A histidine sits on a helix of our target, a bacterial EthD domain-containing protein, with side chains from two of the binder's helices gathered around it. Its ring offers both a flat face to lean on and nitrogens for hydrogen bonding, and it will be our landmark.

Here is the target: MSTATLAPAGQTIAVDVQPFVVEAYYKVRWGSAGEFIRLFKKNHLPILRQQMAEGRILSLKAESPFHHATEDGRWDLRVTITRRNAVVAHDDYDGAALVRRLFPDEATFRREEQHRFELLLSHWDLVITPVDLGRP

And here is the starting design, a 76-residue minibinder: SDEDEAELEYDLALMEEYARAMELVLRKYRRAKEEGVTDDPDGDEEARANSLSGYAYQFAVLLHFYLEARERVEQQ

In silico complex, binder last:
Amino acid sequence: MSTATLAPAGQTIAVDVQPFVVEAYYKVRWGSAGEFIRLFKKNHLPILRQQMAEGRILSLKAESPFHHATEDGRWDLRVTITRRNAVVAHDDYDGAALVRRLFPDEATFRREEQHRFELLLSHWDLVITPVDLGRP
Amino acid sequence: SDEDEAELEYDLALMEEYARAMELVLRKYRRAKEEGVTDDPDGDEEARANSLSGYAYQFAVLLHFYLEARERVEQQ
């Protein structure tokens, strides 16, 4: 065993009670949604896909609206990320180590991610939970 | 009934799950405060999520869901 400690005896193992679901909304500068999505797919999606392979993310989907809302209500991409549970969603996962492994050309990654965020007008997350429509 | 007991156990387990997540967020907040991490208004997704304001928001969301589950438990 390395110096790292595996889940020690007596530690409460998280029970998968309820998936932790986040809808991420991106409102992009007019004319830039295609470039935003290209950079998302290049520099962010591999991070999410690796977490899926590790069982931390259970599902990932993305949508764009067919019709544009009013400018006040507009968003251009919504990504729904379902994580295994609230504990996994908030643990001390070493995301920086993952980024270094996936993107050894740090300068390009930083420049392109900075560019991706410069294309945004706004971005917000909504944590969502189920509503049981059959319950009185 | 068996259904009532299953619902109670589910909500109690959910309260525990959210409580553990809140503890993790508070640990991250404390570490960020000790390390002098500040909010970066120009930061990317990771910088915003790993800021003092980000952790405070995450805690508030988790607390909200914890309290909703607790409300259901207390109504049983």
């Amino acid at each position: 065993m390395s110096t790292a400690t595996l889940a020690p005896a007596g530690q409460t193992i998280a029970v998968d009670v309820q998936p932790f679901v986040v809808e991420a909304y991106y409102k992009v500068r007019w004319g830039s949604a295609g470039e935003f999505i290209r950079l998302f797919k290049k520099n962010h999606l591999p991070i999410l896909r690796q977490q899926m392979a590790e069982g931390r993310i259970l599902s990932l989907k993305a949508e764009s609206p067919f019709h544009h809302a009013t400018e006040d209500g507009r968003w251009d991409l919504r990504v729904t990320i379902t994580r295994r549970n609230a504990v996994v969603a908030h643990d001390d996962y070493d995301g920086a180590a993952l980024v270094r492994r996936l993107f050894p050309d740090e300068a390009t990654f930083r420049r392109e991610e900075q560019h991706r965020f410069e294309l945004l007008l706004s971005h917000w997350d909504l944590v969502i939970t189920p509503v049981d429509l059959g319950r009185p | 009934s068996d259904e009532d007991e299953a619902e109670l156990e589910y909500d109690l387990a959910l309260m525990e799950e959210y409580a553990r997540a809140m503890e993790l967020v508070l640990r991250k907040y404390r570490r960020a405060k000790e390390e002098g991490v500040t909010d970066d208004p120009d930061g990317d997704e990771e910088a915003r999520a790993n800021s003092l304001s980000g952790y405070a928001y995450q805690f508030a969301v988790l607390l909200h869901f914890y309290l909703e589950a607790r409300e259901r438990v207390e109504q049983q």

Every structure and binding effect we discuss is a computed estimate that only experiments could confirm.

Our histidine is H90. The binder's first helix runs from the target's V17 and Q18 past A86 and H90. Its second helix reaches the target's Y26, R116 and F117, and its third lies against H90, V127 and T129. Each variant is built on the running best, initially this design.

We begin with F65W, in the binder's third helix, and predicted affinity falls sharply. The phenylalanine rests on the target's V127 and T129. Tryptophan keeps these and adds F20 and I128, but the binder's E17 loses a hydrogen bond to the target's Q18 backbone. Perhaps the larger ring fits only by nudging the binder out of place.

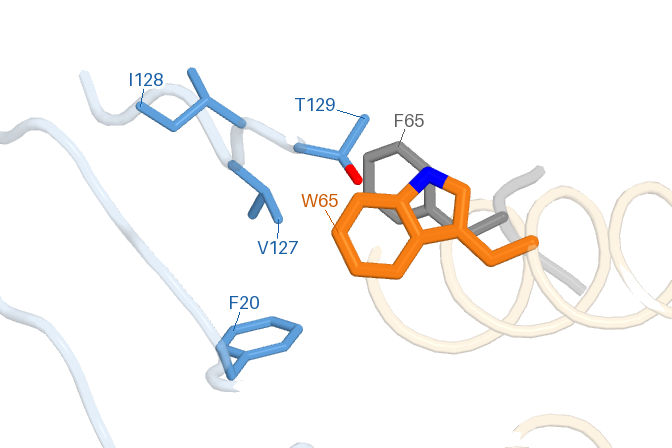
F65W, with the old side chain gray, the new one orange, and the target's F20, V127, I128 and T129 blue. Each close-up shows one of several predicted models, with close polar atoms joined by dashes; the text goes by what most predictions agree on, which may be fewer bonds.

With E46L, in the second helix, computed binding goes down. The glutamate only grazes the target's A96, and leucine finds no lasting partner, yet the binder shifts. Its Y55 meets the target's A86 and H90, while its E45 lets go of Y26 and F117. The local contacts don't explain that movement.

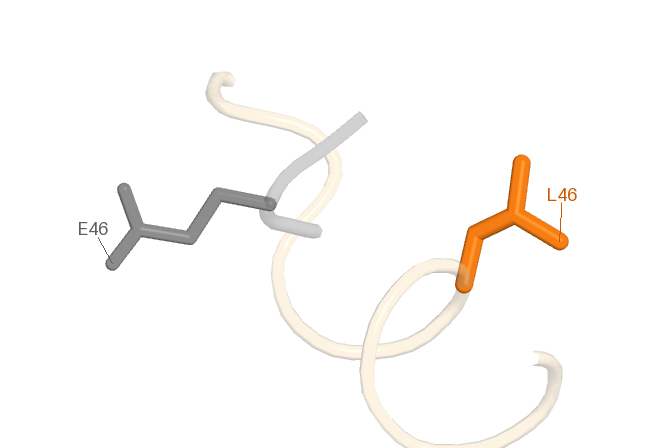
E46L, with the old binder laid onto the new pose.

R72G, late in the third helix, is predicted to be tolerated, with essentially no change. Glycine removes a positive charge near the target's R135, so that repulsion apparently costs little. We keep the starting design.

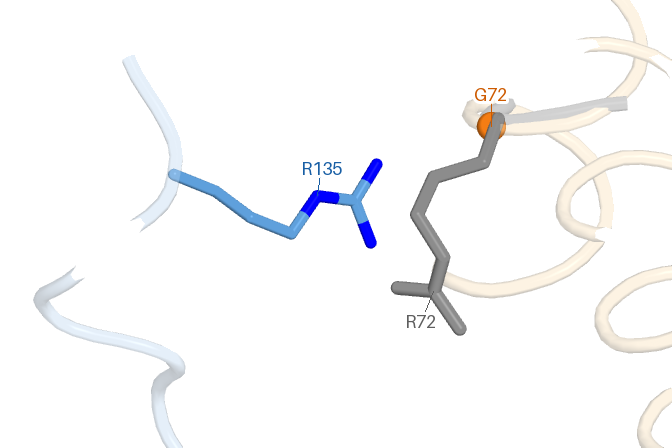
R72G beside the target's R135.

Together, E45L and F65I are predicted to be severely damaging, and no reliable binding arrangement emerges. Leucine cannot reproduce the glutamate's hydrogen bond to the target's Y26 or its salt bridge with R116, while isoleucine removes the ring lying on V127 and T129. Either loss could matter.

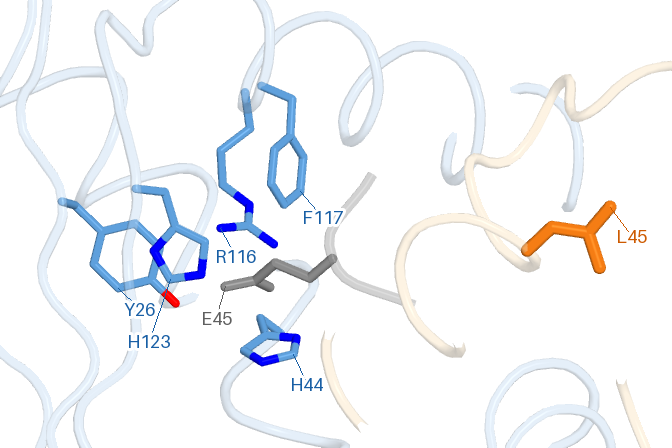
E45L laid onto the earlier pose, near the target's Y26, R116 and F117.

A21I with F65K also greatly impairs predicted binding, leaving the binder's placement uncertain. The alanine, in the first helix, nestles against the target's A86 and H90, where isoleucine may be too bulky. Lysine, meanwhile, brings a charge to the target's nonpolar V127.

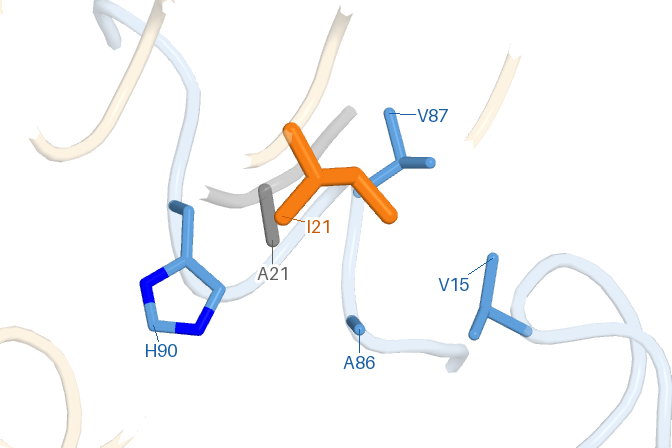
A21I among the target's V15, A86, V87 and H90.

What about A21V with R48H? Computed binding goes far down, with no dependable complex. The second-helix arginine only brushes the target's H123, so crowding at binder position 21 is again plausible, though neither pair isolates it.

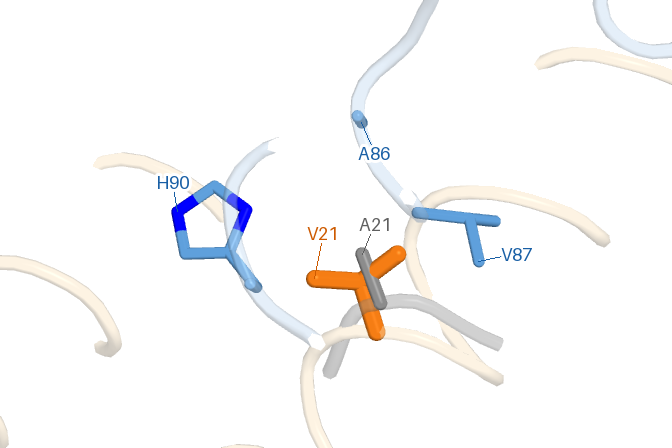
A21V beside the target's A86, V87 and H90.

Pair A13T with R48L, and predicted affinity falls steeply, again without a convincing placement. The first-helix alanine touches the target's V17, where a branched, polar threonine may fit poorly. But this variant and the previous one both remove the binder's R48, which could matter more than its light contact suggests.

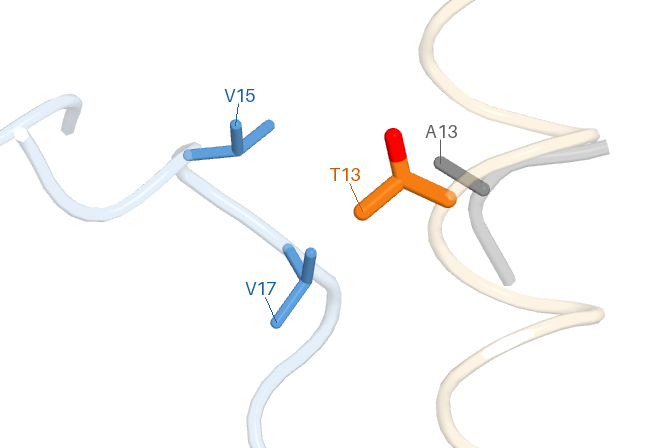
A13T near the target's V15 and V17.

L14V with L62Q is predicted to be highly damaging, and the complex is unresolved. The first-helix leucine covers the target's V17 and Q18, and the third-helix leucine leans on H90. Shortening one and making the other polar probably sacrifices useful nonpolar packing.

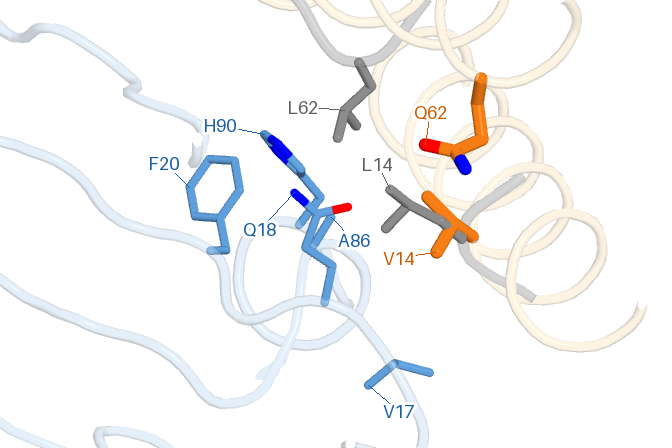
L14V and L62Q with the target's V17, Q18, F20, A86 and H90.

Now take V61T, in the third helix, which is predicted to be advantageous. Threonine has much the same shape as valine and keeps its contact with the target's V127, while the hydroxyl may suit a partly exposed spot. Elsewhere, the binder's loop residue D44 gains contacts with the target's F109 and E113, though the connection is unclear. This becomes the running best.

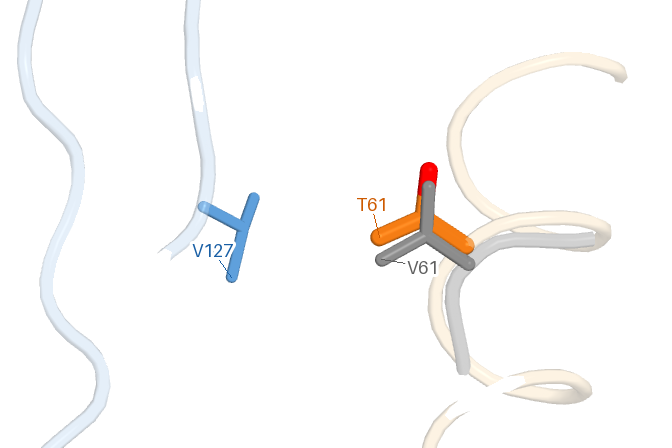
V61T against the target's V127.

Add E7R and A56R, and computed binding drops a long way. In the first helix, the glutamate's salt bridge with the target's R135 gives way to neighbouring positive charges. Position 56, in the third helix, has no lasting target contact before or after, and the binder's D44 loses its new contacts. Repulsion is a tempting explanation, but we cannot separate these replacements.

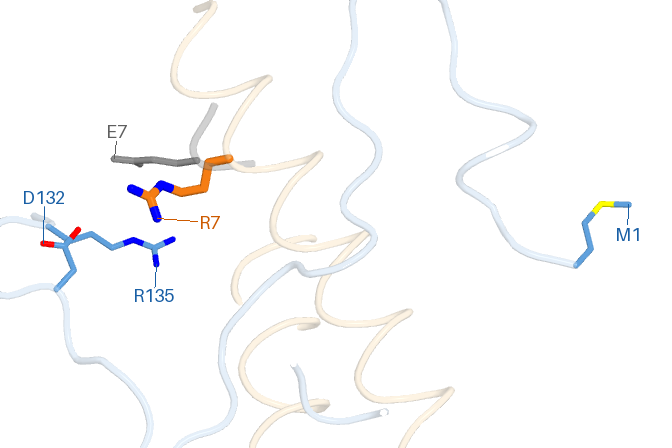
E7R with the target's M1, D132 and R135.

Add E7R and F65L instead, and predicted affinity rises. The arginine still sits near the target's R135, and leucine only skims F20, V127 and T129, so the contacts don't explain the gain. A smaller side chain at 65 may ease the fit, which would agree with the tryptophan result. Suspicion for the previous loss also moves toward A56R. Both E7R and F65L join the running best.

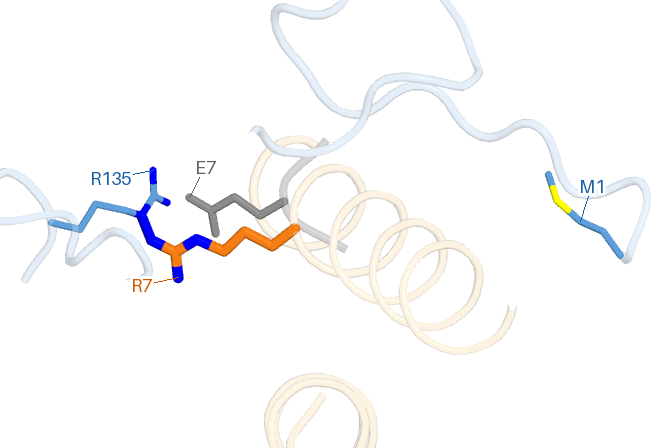
E7R with the target's M1 and R135.

Y10H with L24F, both in the first helix, is predicted to improve binding. Histidine preserves the tyrosine's contact with the target's V17 and its hydrogen bond to Q18. Phenylalanine extends the leucine's reach from the target's H90 and D91 to V87 and D92 as well. The binder's E17 also regains a hydrogen bond to the Q18 backbone, lost in the previous step, although some binder loop contacts disappear. The broader ring may be what helps, but the replacements arrive together, and we carry both forward.

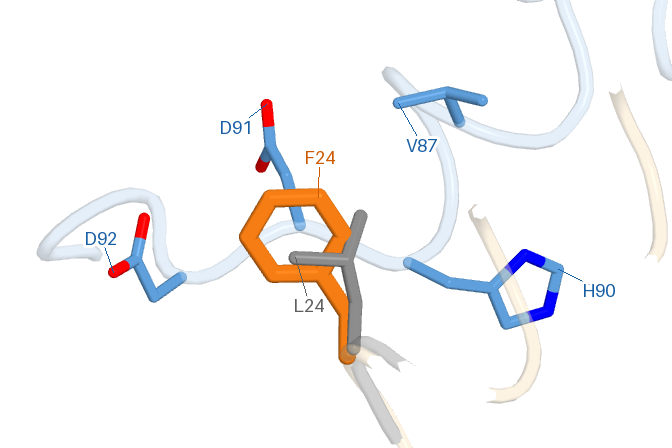
L24F against the target's V87, H90, D91 and D92.

With E17Q and Q58N, computed binding goes down heavily, and the binder cannot be placed reliably. Its first-helix glutamate hydrogen bonds to the backbone of the target's V17 and Q18, and a neutral amide may be a poorer acceptor there. In the third helix, the shorter asparagine may struggle to reach the target's H90. Even conservative replacements can be costly.

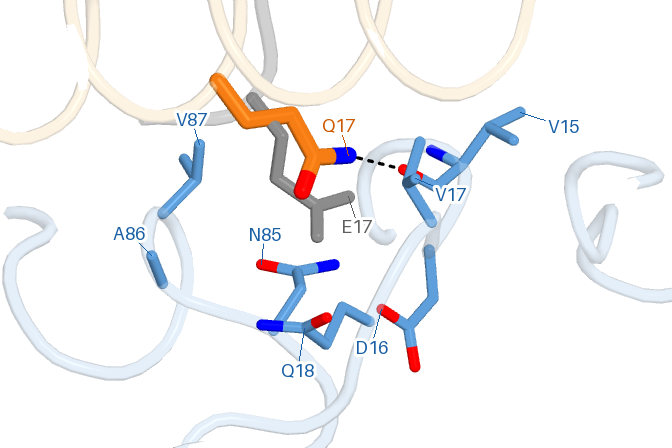
E17Q near the target's V17, Q18 and N85.

E17A with E46L is predicted to be very damaging, with no trustworthy arrangement. Alanine cannot make the glutamate's hydrogen bonds to the target backbone. The binder's E46 has no regular partner here, but E46L was already unfavorable alone, so both may contribute.

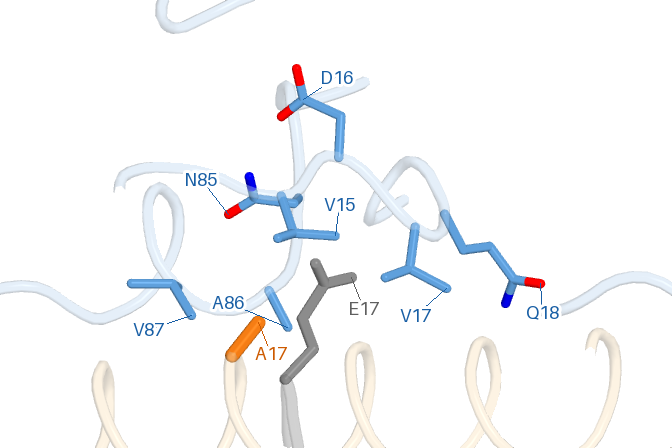
E17A laid onto the earlier pose, near the target's V17, Q18 and N85.

For D42I, in the loop before the second helix, predicted affinity falls sharply. Aspartate hardly reaches the target's F117, and isoleucine holds no contact. The binder moves, bringing its Y55 to the target's H90 and breaking the hydrogen bond from its H10 to Q18. Possibly the aspartate supports a loop shape that a greasy, branched residue cannot.

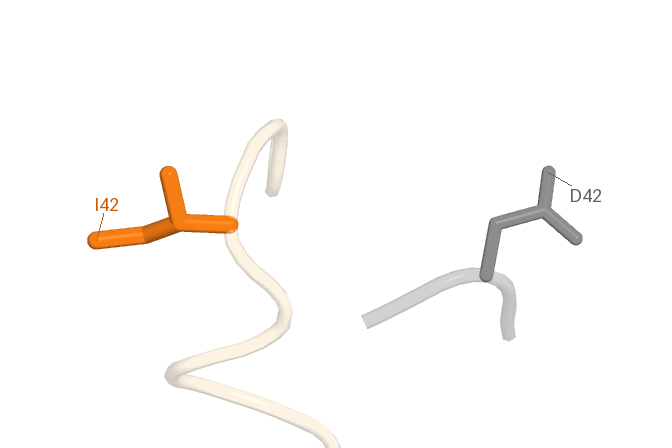
D42I, with the old binder laid onto the new pose.

Combining E17A with Q76A strongly impairs predicted binding, and the placement is again uncertain. The binder's terminal glutamine makes only glancing contact with the target's R135, so the lost backbone hydrogen bonds of its E17 are the likelier cause.

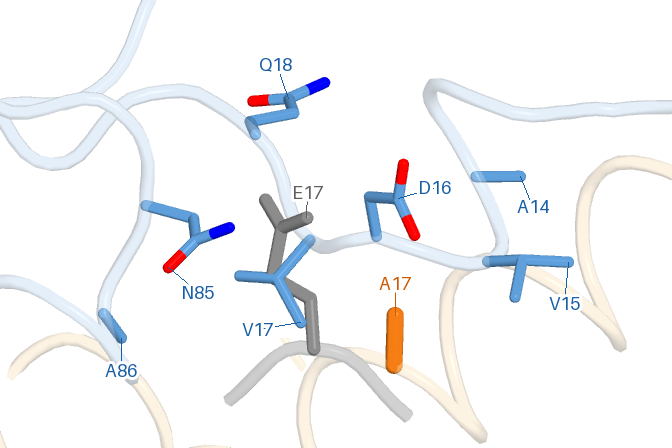
E17A near the target's D16, V17, Q18 and N85.

E46L alone, now on the current running best, is predicted to be severely damaging. Neither side chain holds on to the target, yet the binder shifts again, with its Y55 arriving at the target's H90 and its A21 leaving. We might infer that glutamate helps indirectly, perhaps by keeping this part of the binder facing water.

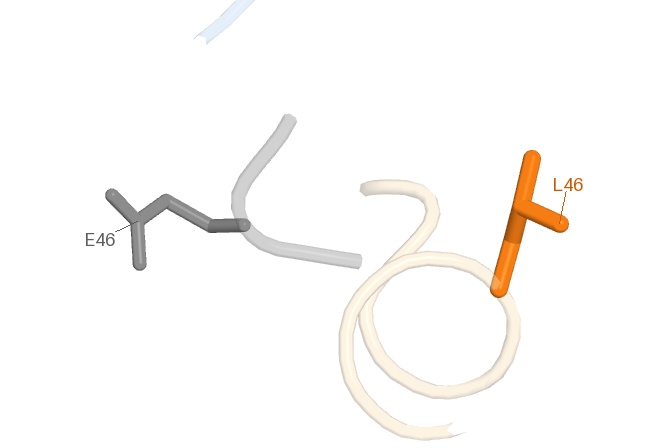
E46L, with the previous binder superimposed on the new pose.

The overall best therefore carries E7R, Y10H, L24F, V61T and F65L. Its predicted binding is far better than at the start, and its interface is modelled with confidence.

Here is its sequence: SDEDEARLEHDLALMEEYARAMEFVLRKYRRAKEEGVTDDPDGDEEARANSLSGYAYQFATLLHLYLEARERVEQQ

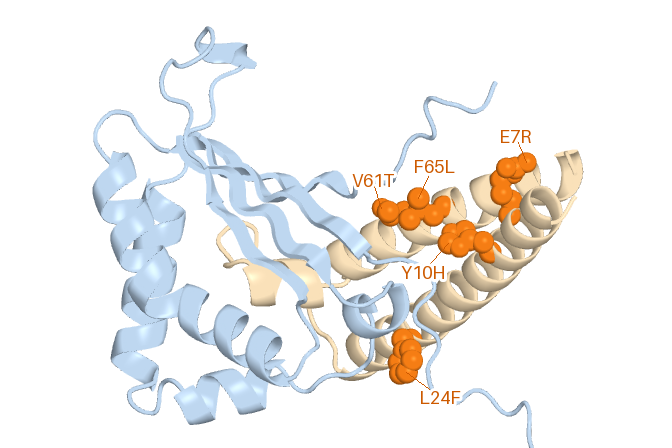
The whole final complex, with the target pale blue, the binder pale orange, and side chains that differ from the start as orange spheres.

So what does this target want? Around its H90, the predictions favor a nonpolar surface built from the binder's small A21, aromatic F24, V25 and L62, edged by Q58 and by K28, which hydrogen bonds to the target backbone. At the target's V17 and Q18, they favor a glutamate at binder position 17, snug packing from A13 and L14, and a hydrogen-bonding ring at 10. The target's Y26 and R116 suit the binder's acidic E45, and near its V127 the preference is for threonine at 61, with leucine acceptable at 65.

The predictions argue against tryptophan at binder position 65 and greasy replacements for D42 or E46, even though those two scarcely meet the target. Less certainly, since the evidence comes from paired replacements, they also discourage enlarging the binder's A13, A21 or A56, or giving up its E17, E45 or R48.